# A nanobody against the strand edge and loops of PMI1

The surface covered by this nanobody consisted of an exposed β-strand edge and neighbouring loops on PLASTID MOVEMENT IMPAIRED 1 (PMI1) from Arabidopsis thaliana. All structures and effects described here were computed by modelling each complex and assessing its interface; none was measured.

Target sequence: LVRIGMQKLSCLLSVEVVAAQNLPASMNGLRLGVCVRKKETKDGAVQTMPCRVSQGSADFEETLFIKCHVYYSPANGKGSPAKFEARPFLFYLFAVDAKELEFGRHVVDLSELIQESVEKMNYEGARVRQWDMNWGLSGKAKGGELALKLGFQI

Starting nanobody: EVQLVESGGGLVQPGGSLRLSCAASGFTFSSEYWIGWVRRAPGKGEELVARISGSGDSTSYANSVKGRFTISADISKNTAYLQMNSLRVEDTAVYYCARDTGYELDFDYWGQGTLVTVSS

Predicted structure:
């Protein structure tokens, strides 16, 4: 498919995986990972090294960098802002040795982050390039949270 | 037979730089394999430093080295590199190159290691 009038923006998505925390005691000793992938494909998943739960926390302290492209229609003269095509990513915590366990899934659209960054620059003169996420977990991890910091570079 | 050969270690002062190389043979870099650098300091276990997918599209870094170290690969030379800048005394370790399938979260082949010493 040809995207007439659109340009290709090469991006580097950064995912700082801080910790999974406030986990139930029943999860102590499990090895956990965090996976990030494009929502549309099953290939190209990127995941952290395993991290063992101790005292209700798995402290990943690892940053993933993923090359991707975002297509956009450039601003066209005197007031039409750039419009970015959707680029959703799927994020989930998993247990390395018990992959059947589900702890919830989260979707972040990189195009929305880019759009927010552009809008803040245009209307407030501020650059917003980092988003702190604290996502509630489900299933066996209910009551726990996954802490991430998302960003991008162009 | 799969082999990984590290080079580029040495003695450097804090704030200095080194570039490590990992020449691979017995397989070619591809989307099926990741190449990583793992280090072991005296009295400490193994610590992930950085990983790169065989395609070069994705990387991973321990937060302790993010922004200071850069992993890269030259597919035509079947070689991975670790550029280490702003070195600190705590970066002193033996650095091993290792191969990972990306699905097992485990390294199946290791090099012999190259020593990096950061000292005044």
């Amino acid at each position: 498919l040809v995207r007439i009038g659109m340009q290709k923006l090469s991006c580097l998505l950064s995912v700082e995986v801080v910790a999974a925390q406030n986990l139930p005691a029943s999860m102590n000793g499990l090895r956990l990972g965090v996976c990030v992938r494009k929502k549309e494909t099953k290939d190209g998943a990127v995941q952290t090294m395993p991290c063992r739960v101790s005292q209700g926390s798995a402290d990943f302290e690892e940053t993933l960098f993923i090359k991707c492209h975002v297509y956009y229609s450039p601003a066209n003269g005197k007031g039409s802002p750039a419009k970015f095509e959707a680029r959703p990513f799927l994020f989930y915590l998993f247990a390395v040795d018990a992959k059947e366990l589900e702890f919830g899934r989260h979707v972040v659209d990189l195009s929305e982050l880019i759009q927010e960054s552009v809008e803040k620059m245009n209307y407030e003169g501020a650059r917003v390039r980092q988003w702190d996420m604290n996502w509630g977990l489900s299933g066996k991890a209910k009551g726990g949270e996954l802490a991430l910091k998302l960003g991008f570079q162009i | 037979e799969v082999q990984l050969v590290e080079s580029g270690g040495g003695l450097v002062q804090p704030g200095g730089s080194l570039r490590l190389s990992c020449a691979a043979s017995g397989f070619t870099f591809s989307s099926e394999y990741w190449i990583g650098w793992v280090r072991r300091a005296p009295g400490k276990g193994e610590e992930l430093v950085a990983r790169i997918s065989g395609s070069g599209d994705s990387t991973s870094y321990a937060n302790s080295v993010k922004g200071r170290f850069t992993i890269s690969a030259d597919i035509s030379k079947n070689t991975a590199y670790l550029q280490m800048n702003s070195l600190r005394v705590e970066d002193t370790a033996v650095y091993y190159c290792a191969r990972d399938t990306g699905y097992e979260l485990d390294f199946d082949y290791w090099g012999q290691g190259t020593l990096v010493t950061v000292s005044s």

Residues are numbered sequentially along each chain, without an antibody scheme.

In the starting design, which served as the first lead, binder Asp57, Thr59, Tyr61 and Asn63 paired backbone to backbone with target Lys67, Phe65, Thr63 and Glu61. Binder Arg51 and Lys66 formed salt bridges with target Glu62 and Glu16, respectively, while CDR3 lay against target Gln47, Met49, Pro50 and Phe94.

## CDR3, CDR2 and the target loop around Gln47

The substitution G102P, in CDR3, was predicted to be harmless but no improvement, so the starting design stayed. Gly102 had hydrogen-bonded to target Gln47 through its backbone, and proline kept that bond, suggesting that the loop could accommodate a more rigid residue.

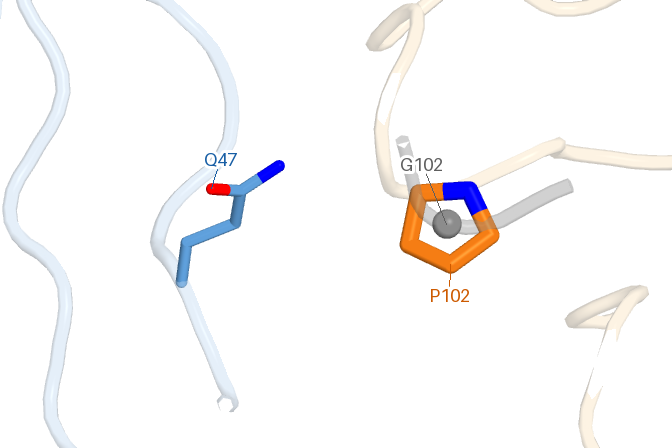
G102P beside target Gln47, with the old side chain in gray, the new one in orange and the target in blue. Dashes in these pictures mark polar contacts in a single prediction; the text counts only contacts that most of the models share.

The mutant combining S58Y, T101S and D106S was predicted to bind far more weakly. Binder Ser58 had only grazed target Val46, Phe65 and Ile66, and the two CDR3 residues had made no consistent contact. The mutant could not be placed reliably on the target, so contacts offered no explanation.

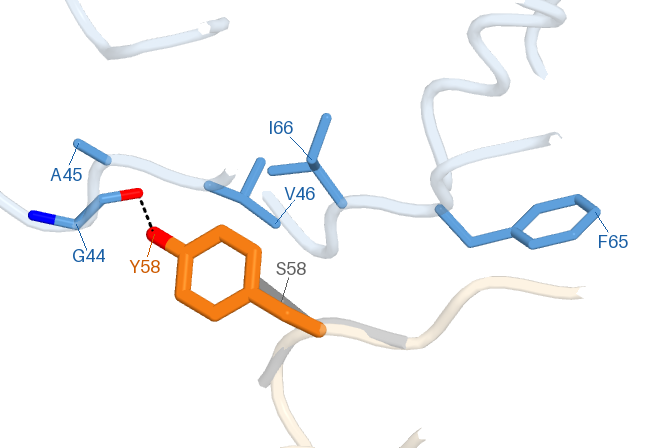
S58Y with target Gly44, Ala45, Val46, Phe65 and Ile66.

Together, S58Y, G102P and L105Y were expected to leave affinity about the same and were not kept. Binder Tyr58 rested against target Gly44, Val46 and Ile66 and hydrogen-bonded to the Gly44 backbone. Tyr105 retained leucine's contacts with target Gln47, Pro50 and Phe94 and reached Val96, while Pro102 only brushed Gln47. Broader coverage alone brought no predicted advantage.

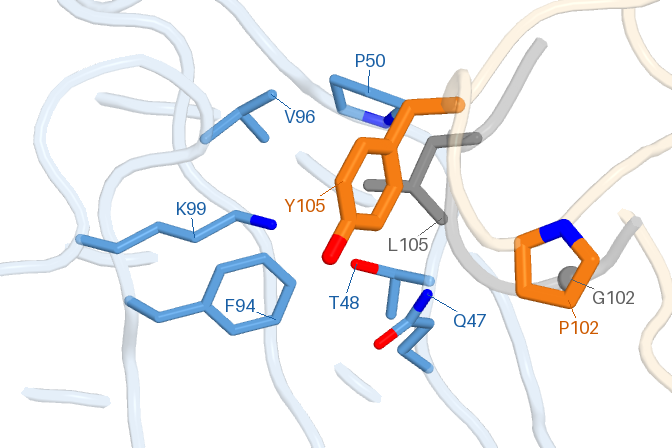
L105Y and G102P with target Gln47, Pro50, Phe94 and Val96.

Pairing D57Q with L105Y was predicted to destabilize the complex. Binder Gln57 preserved the backbone bond to target Lys67, and Tyr105 added a hydrogen bond to Gln47 and contact with Val96. Elsewhere, binder Asn63 stopped touching target Glu62. Removing a negative charge near Lys67 might have mattered, but the contacts did not settle the cause.

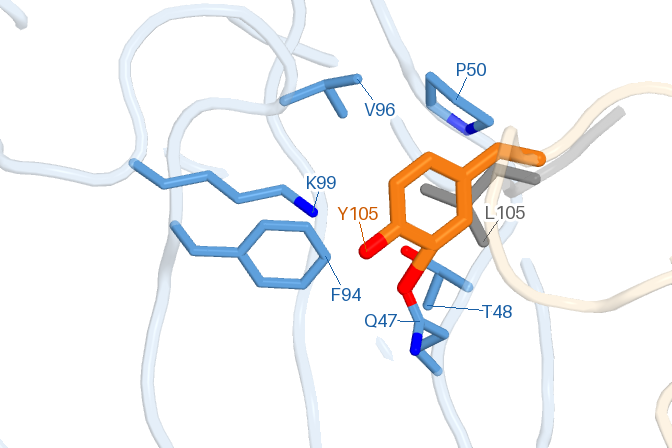
L105Y among target Gln47, Pro50, Phe94 and Val96.

The combination of S58Y, T101S and L105Y was expected to enhance affinity and became the current lead. Binder Tyr58 covered target Gly44, Ala45, Val46 and Ile66. Tyr105 lay along target Gln47 through Pro50 and hydrogen-bonded to Glu62, which a leucine side chain cannot do. Binder Tyr103 gained contacts with target Arg37 and Gln47, although Arg51 and Phe107 left target Met49. Ser101 made no lasting contact, so any contribution was probably indirect, through the shape of CDR3.

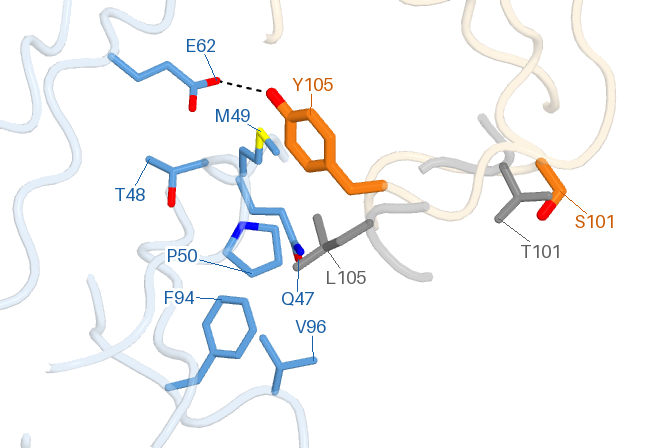
L105Y and T101S with target Gln47, Thr48, Met49, Pro50 and Glu62.

On this background, W34L, D57V and E104N were predicted to be neutral overall and were set aside. Binder Leu34 lost tryptophan's contact with target Val46, Asn104 lost glutamate's salt bridge to target Lys99, and Tyr103 disengaged. Val57 kept the backbone bond to target Lys67, which evidently did not require aspartate. A restored salt bridge between binder Arg51 and target Glu62 may have offset the losses.

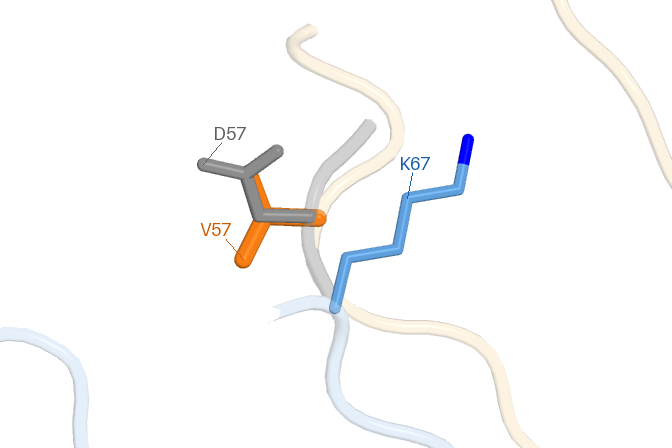
D57V beside target Lys67.

The reversion Y58S, together with G102P and D106S, was expected to help slightly. Binder Ser58 retained only target Val46 from the tyrosine's patch, Pro102 had no regular partner, and Ser106 skimmed target Met49. The benefit may have arisen elsewhere: Arg51 regained target Met49 and Glu62, and Tyr105 reached Phe94, although Tyr103 lost its contacts and Asn63 lost a bond to the target Thr63 backbone. The current lead now carried T101S, G102P, L105Y and D106S.

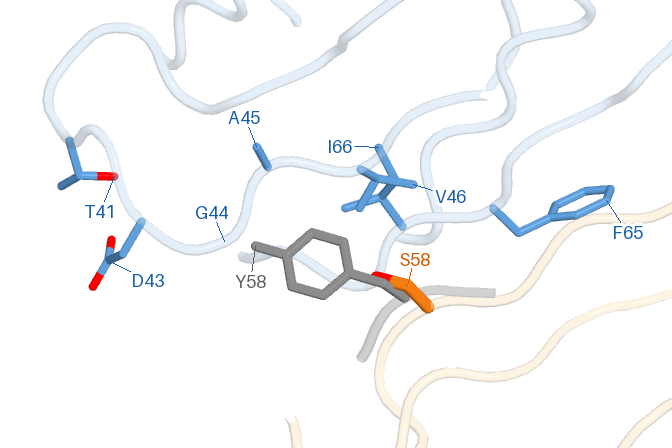
Y58S with target Gly44, Ala45, Val46, Phe65 and Ile66.

## The framework, CDR2 and the target's glutamates

The framework substitution K66A was predicted to be harmful. Binder Lys66 had formed a salt bridge with target Glu16, hydrogen-bonded to Thr63 and leaned against Thr63 and Phe65. Alanine lost all of this, and binder Asn63 also lost a hydrogen bond to target Glu61. Lysine probably suited the site because it combines a long nonpolar stem with a positive tip.

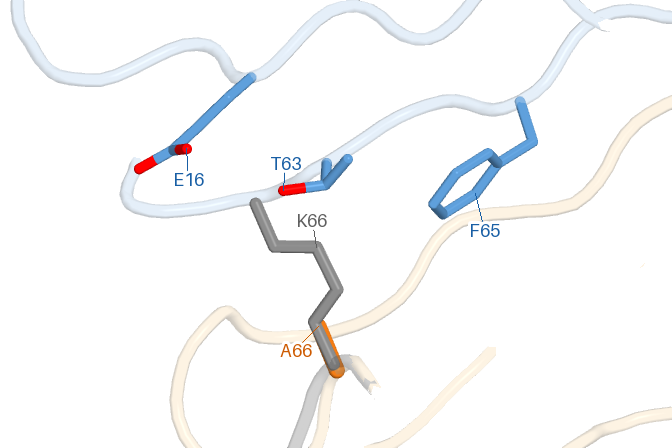
K66A facing target Glu16, Thr63 and Phe65.

A large reduction in affinity was expected from R51Y, T59Q and Y105M together. Binder Arg51 had linked target Glu62, Met49 and the Gln47 backbone, while Thr59 had paired with Phe65. Tyr105 had nestled among target Gln47, Pro50, Phe94 and Val96 and hydrogen-bonded to Lys99. No dependable binding arrangement emerged for the mutant. Losing the arginine's charge and the tyrosine's ring was a plausible cause, but no substitution could be blamed individually.

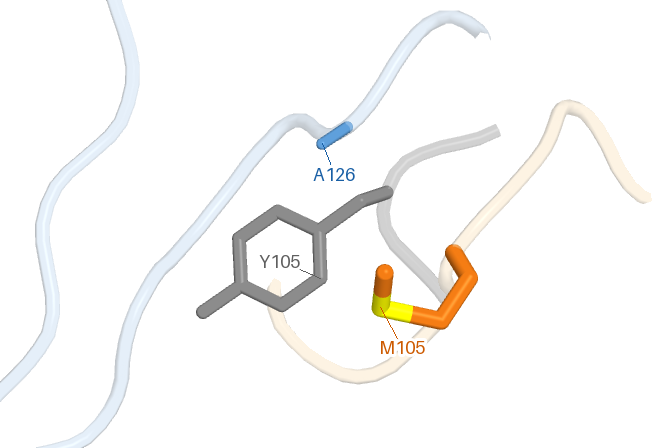
Y105M with target Ala126, the old binder superimposed on the new pose.

The mutant with N63S, Y103E and E104L was predicted to bind slightly more weakly. Binder Asn63 had hydrogen-bonded to target Glu16, Glu61 and Thr63, whereas the shorter serine engaged only Glu61. Neither CDR3 position held a steady contact before or after. The reduced polar network was therefore the likeliest cause, though it was not tested alone.

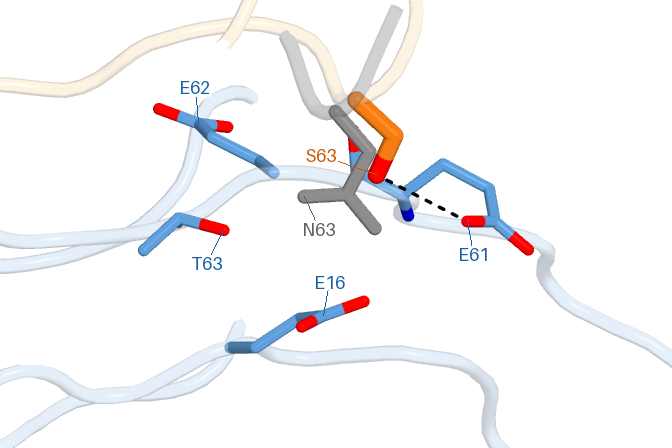
N63S with target Glu16, Glu61, Glu62 and Thr63.

## The rim around target Val46 and Gln47

Combining S58Y with Y103E and E104L was expected neither to help nor to hurt, leaving the current lead in place. Binder Tyr58 extended from target Val46 to Gly44 and Ile66, Glu103 scarcely reached target Lys99, and Leu104 remained unengaged. Binder Asp57 also settled against target Lys67. This result added to the suspicion that N63S had caused the preceding decline.

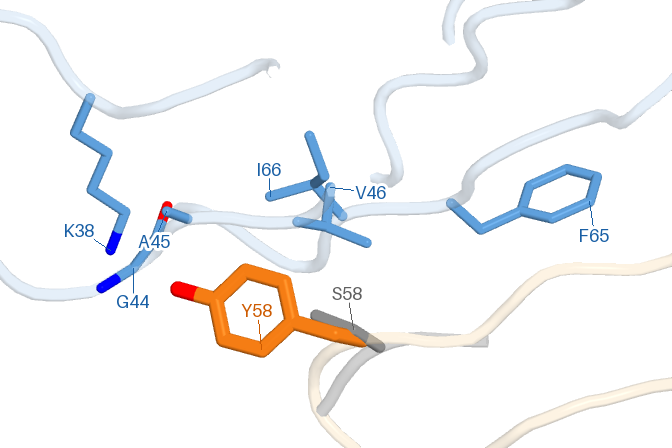
S58Y near target Gly44, Ala45, Val46 and Ile66.

The single substitution P102Q was predicted to stabilize the complex, and this mutant became the current lead. Proline had made no persistent contact, whereas binder Gln102 hydrogen-bonded to target Gln47. Binder Asp57 also gained packing against target Lys67. Glutamine's flexible side chain ends in an amide that can donate and accept hydrogen bonds, which probably made it a good partner for another glutamine.

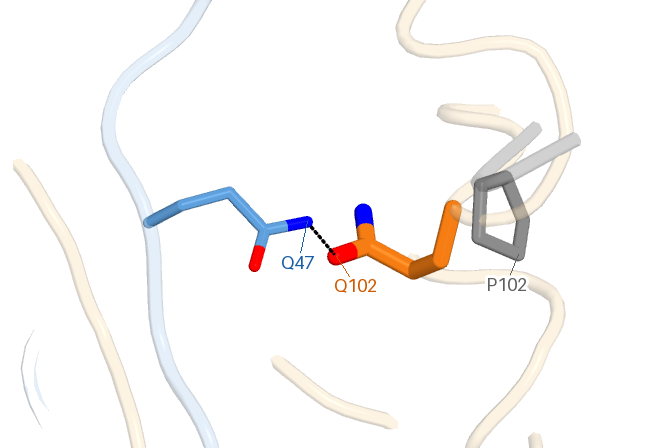
P102Q beside target Gln47.

In CDR1, W34F was expected to reduce affinity. Phenylalanine still touched target Val46, and binder Tyr105 gained a hydrogen bond to target Gln47. However, binder Leu48 and Asp57 lost their packing against target Glu62 and Lys67, respectively. The larger tryptophan ring may have helped seat the nanobody.

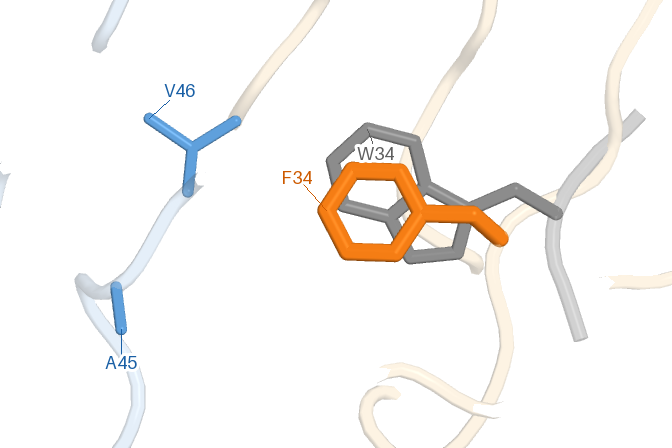
W34F beside target Ala45 and Val46.

The mutant carrying S58Y, T59I and Q102P was predicted to bind more weakly. Binder Tyr58 covered target Gly44, Val46 and Ile66 and bonded to the Asp43 backbone, while Ile59 maintained backbone pairing with target Phe65. Pro102 gave up the hydrogen bond to target Gln47. Undoing P102Q probably contributed, although the other substitutions could have shared the cost.

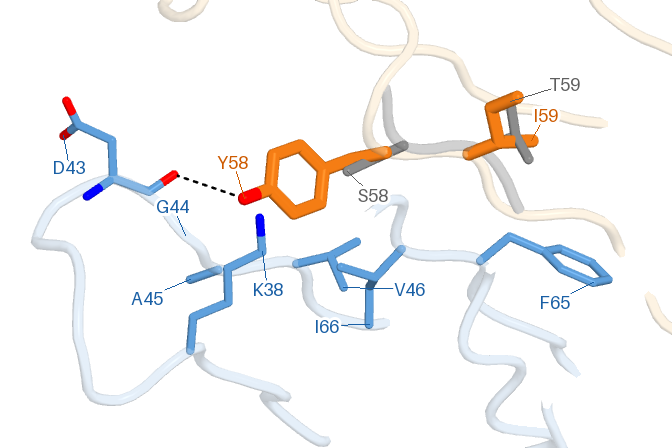
S58Y and T59I with target Asp43, Gly44, Val46, Phe65 and Ile66.

## The whole interface

The best design was the one obtained with P102Q. It differed from the start by T101S, G102Q, L105Y and D106S, all in CDR3, and was predicted to bind far more tightly, with a confidently modelled interface.

Final nanobody: EVQLVESGGGLVQPGGSLRLSCAASGFTFSSEYWIGWVRRAPGKGEELVARISGSGDSTSYANSVKGRFTISADISKNTAYLQMNSLRVEDTAVYYCARDSQYEYSFDYWGQGTLVTVSS

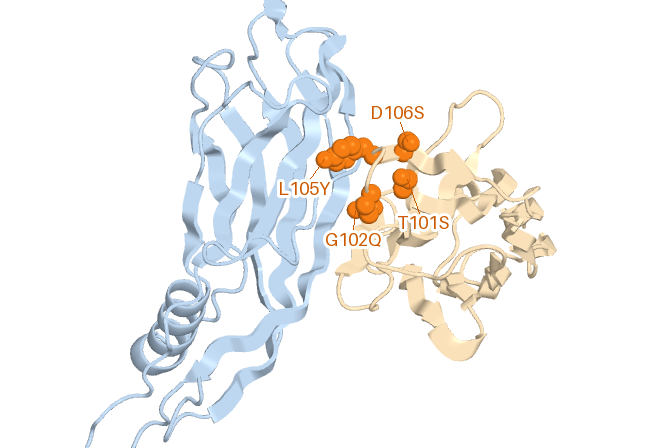
The final complex, with the target in pale blue, the binder in pale orange and side chains that differ from the start as orange spheres.

The predictions favored a binder that kept backbone pairing from positions 57, 59, 61 and 63 to the target's strand edge, with complementary side chains facing its glutamates. Binder Lys66 had the most direct support, while Arg51 and Asn63 were supported only by combined substitutions. Beside the target loop, the preferred binder residues were a large aromatic Trp34 against Val46, a hydrogen-bonding Gln102 facing Gln47, and Tyr105 spanning Pro50, Phe94, Val96 and Lys99. That tyrosine was part of an improvement only when introduced with Ser101.

The predictions argued against truncating binder Lys66, replacing Trp34 with phenylalanine, or giving up the polar contacts of Arg51, Asn63 and Gln102. Extra bulk at binder position 58 brought no consistent benefit, and a small serine sufficed there.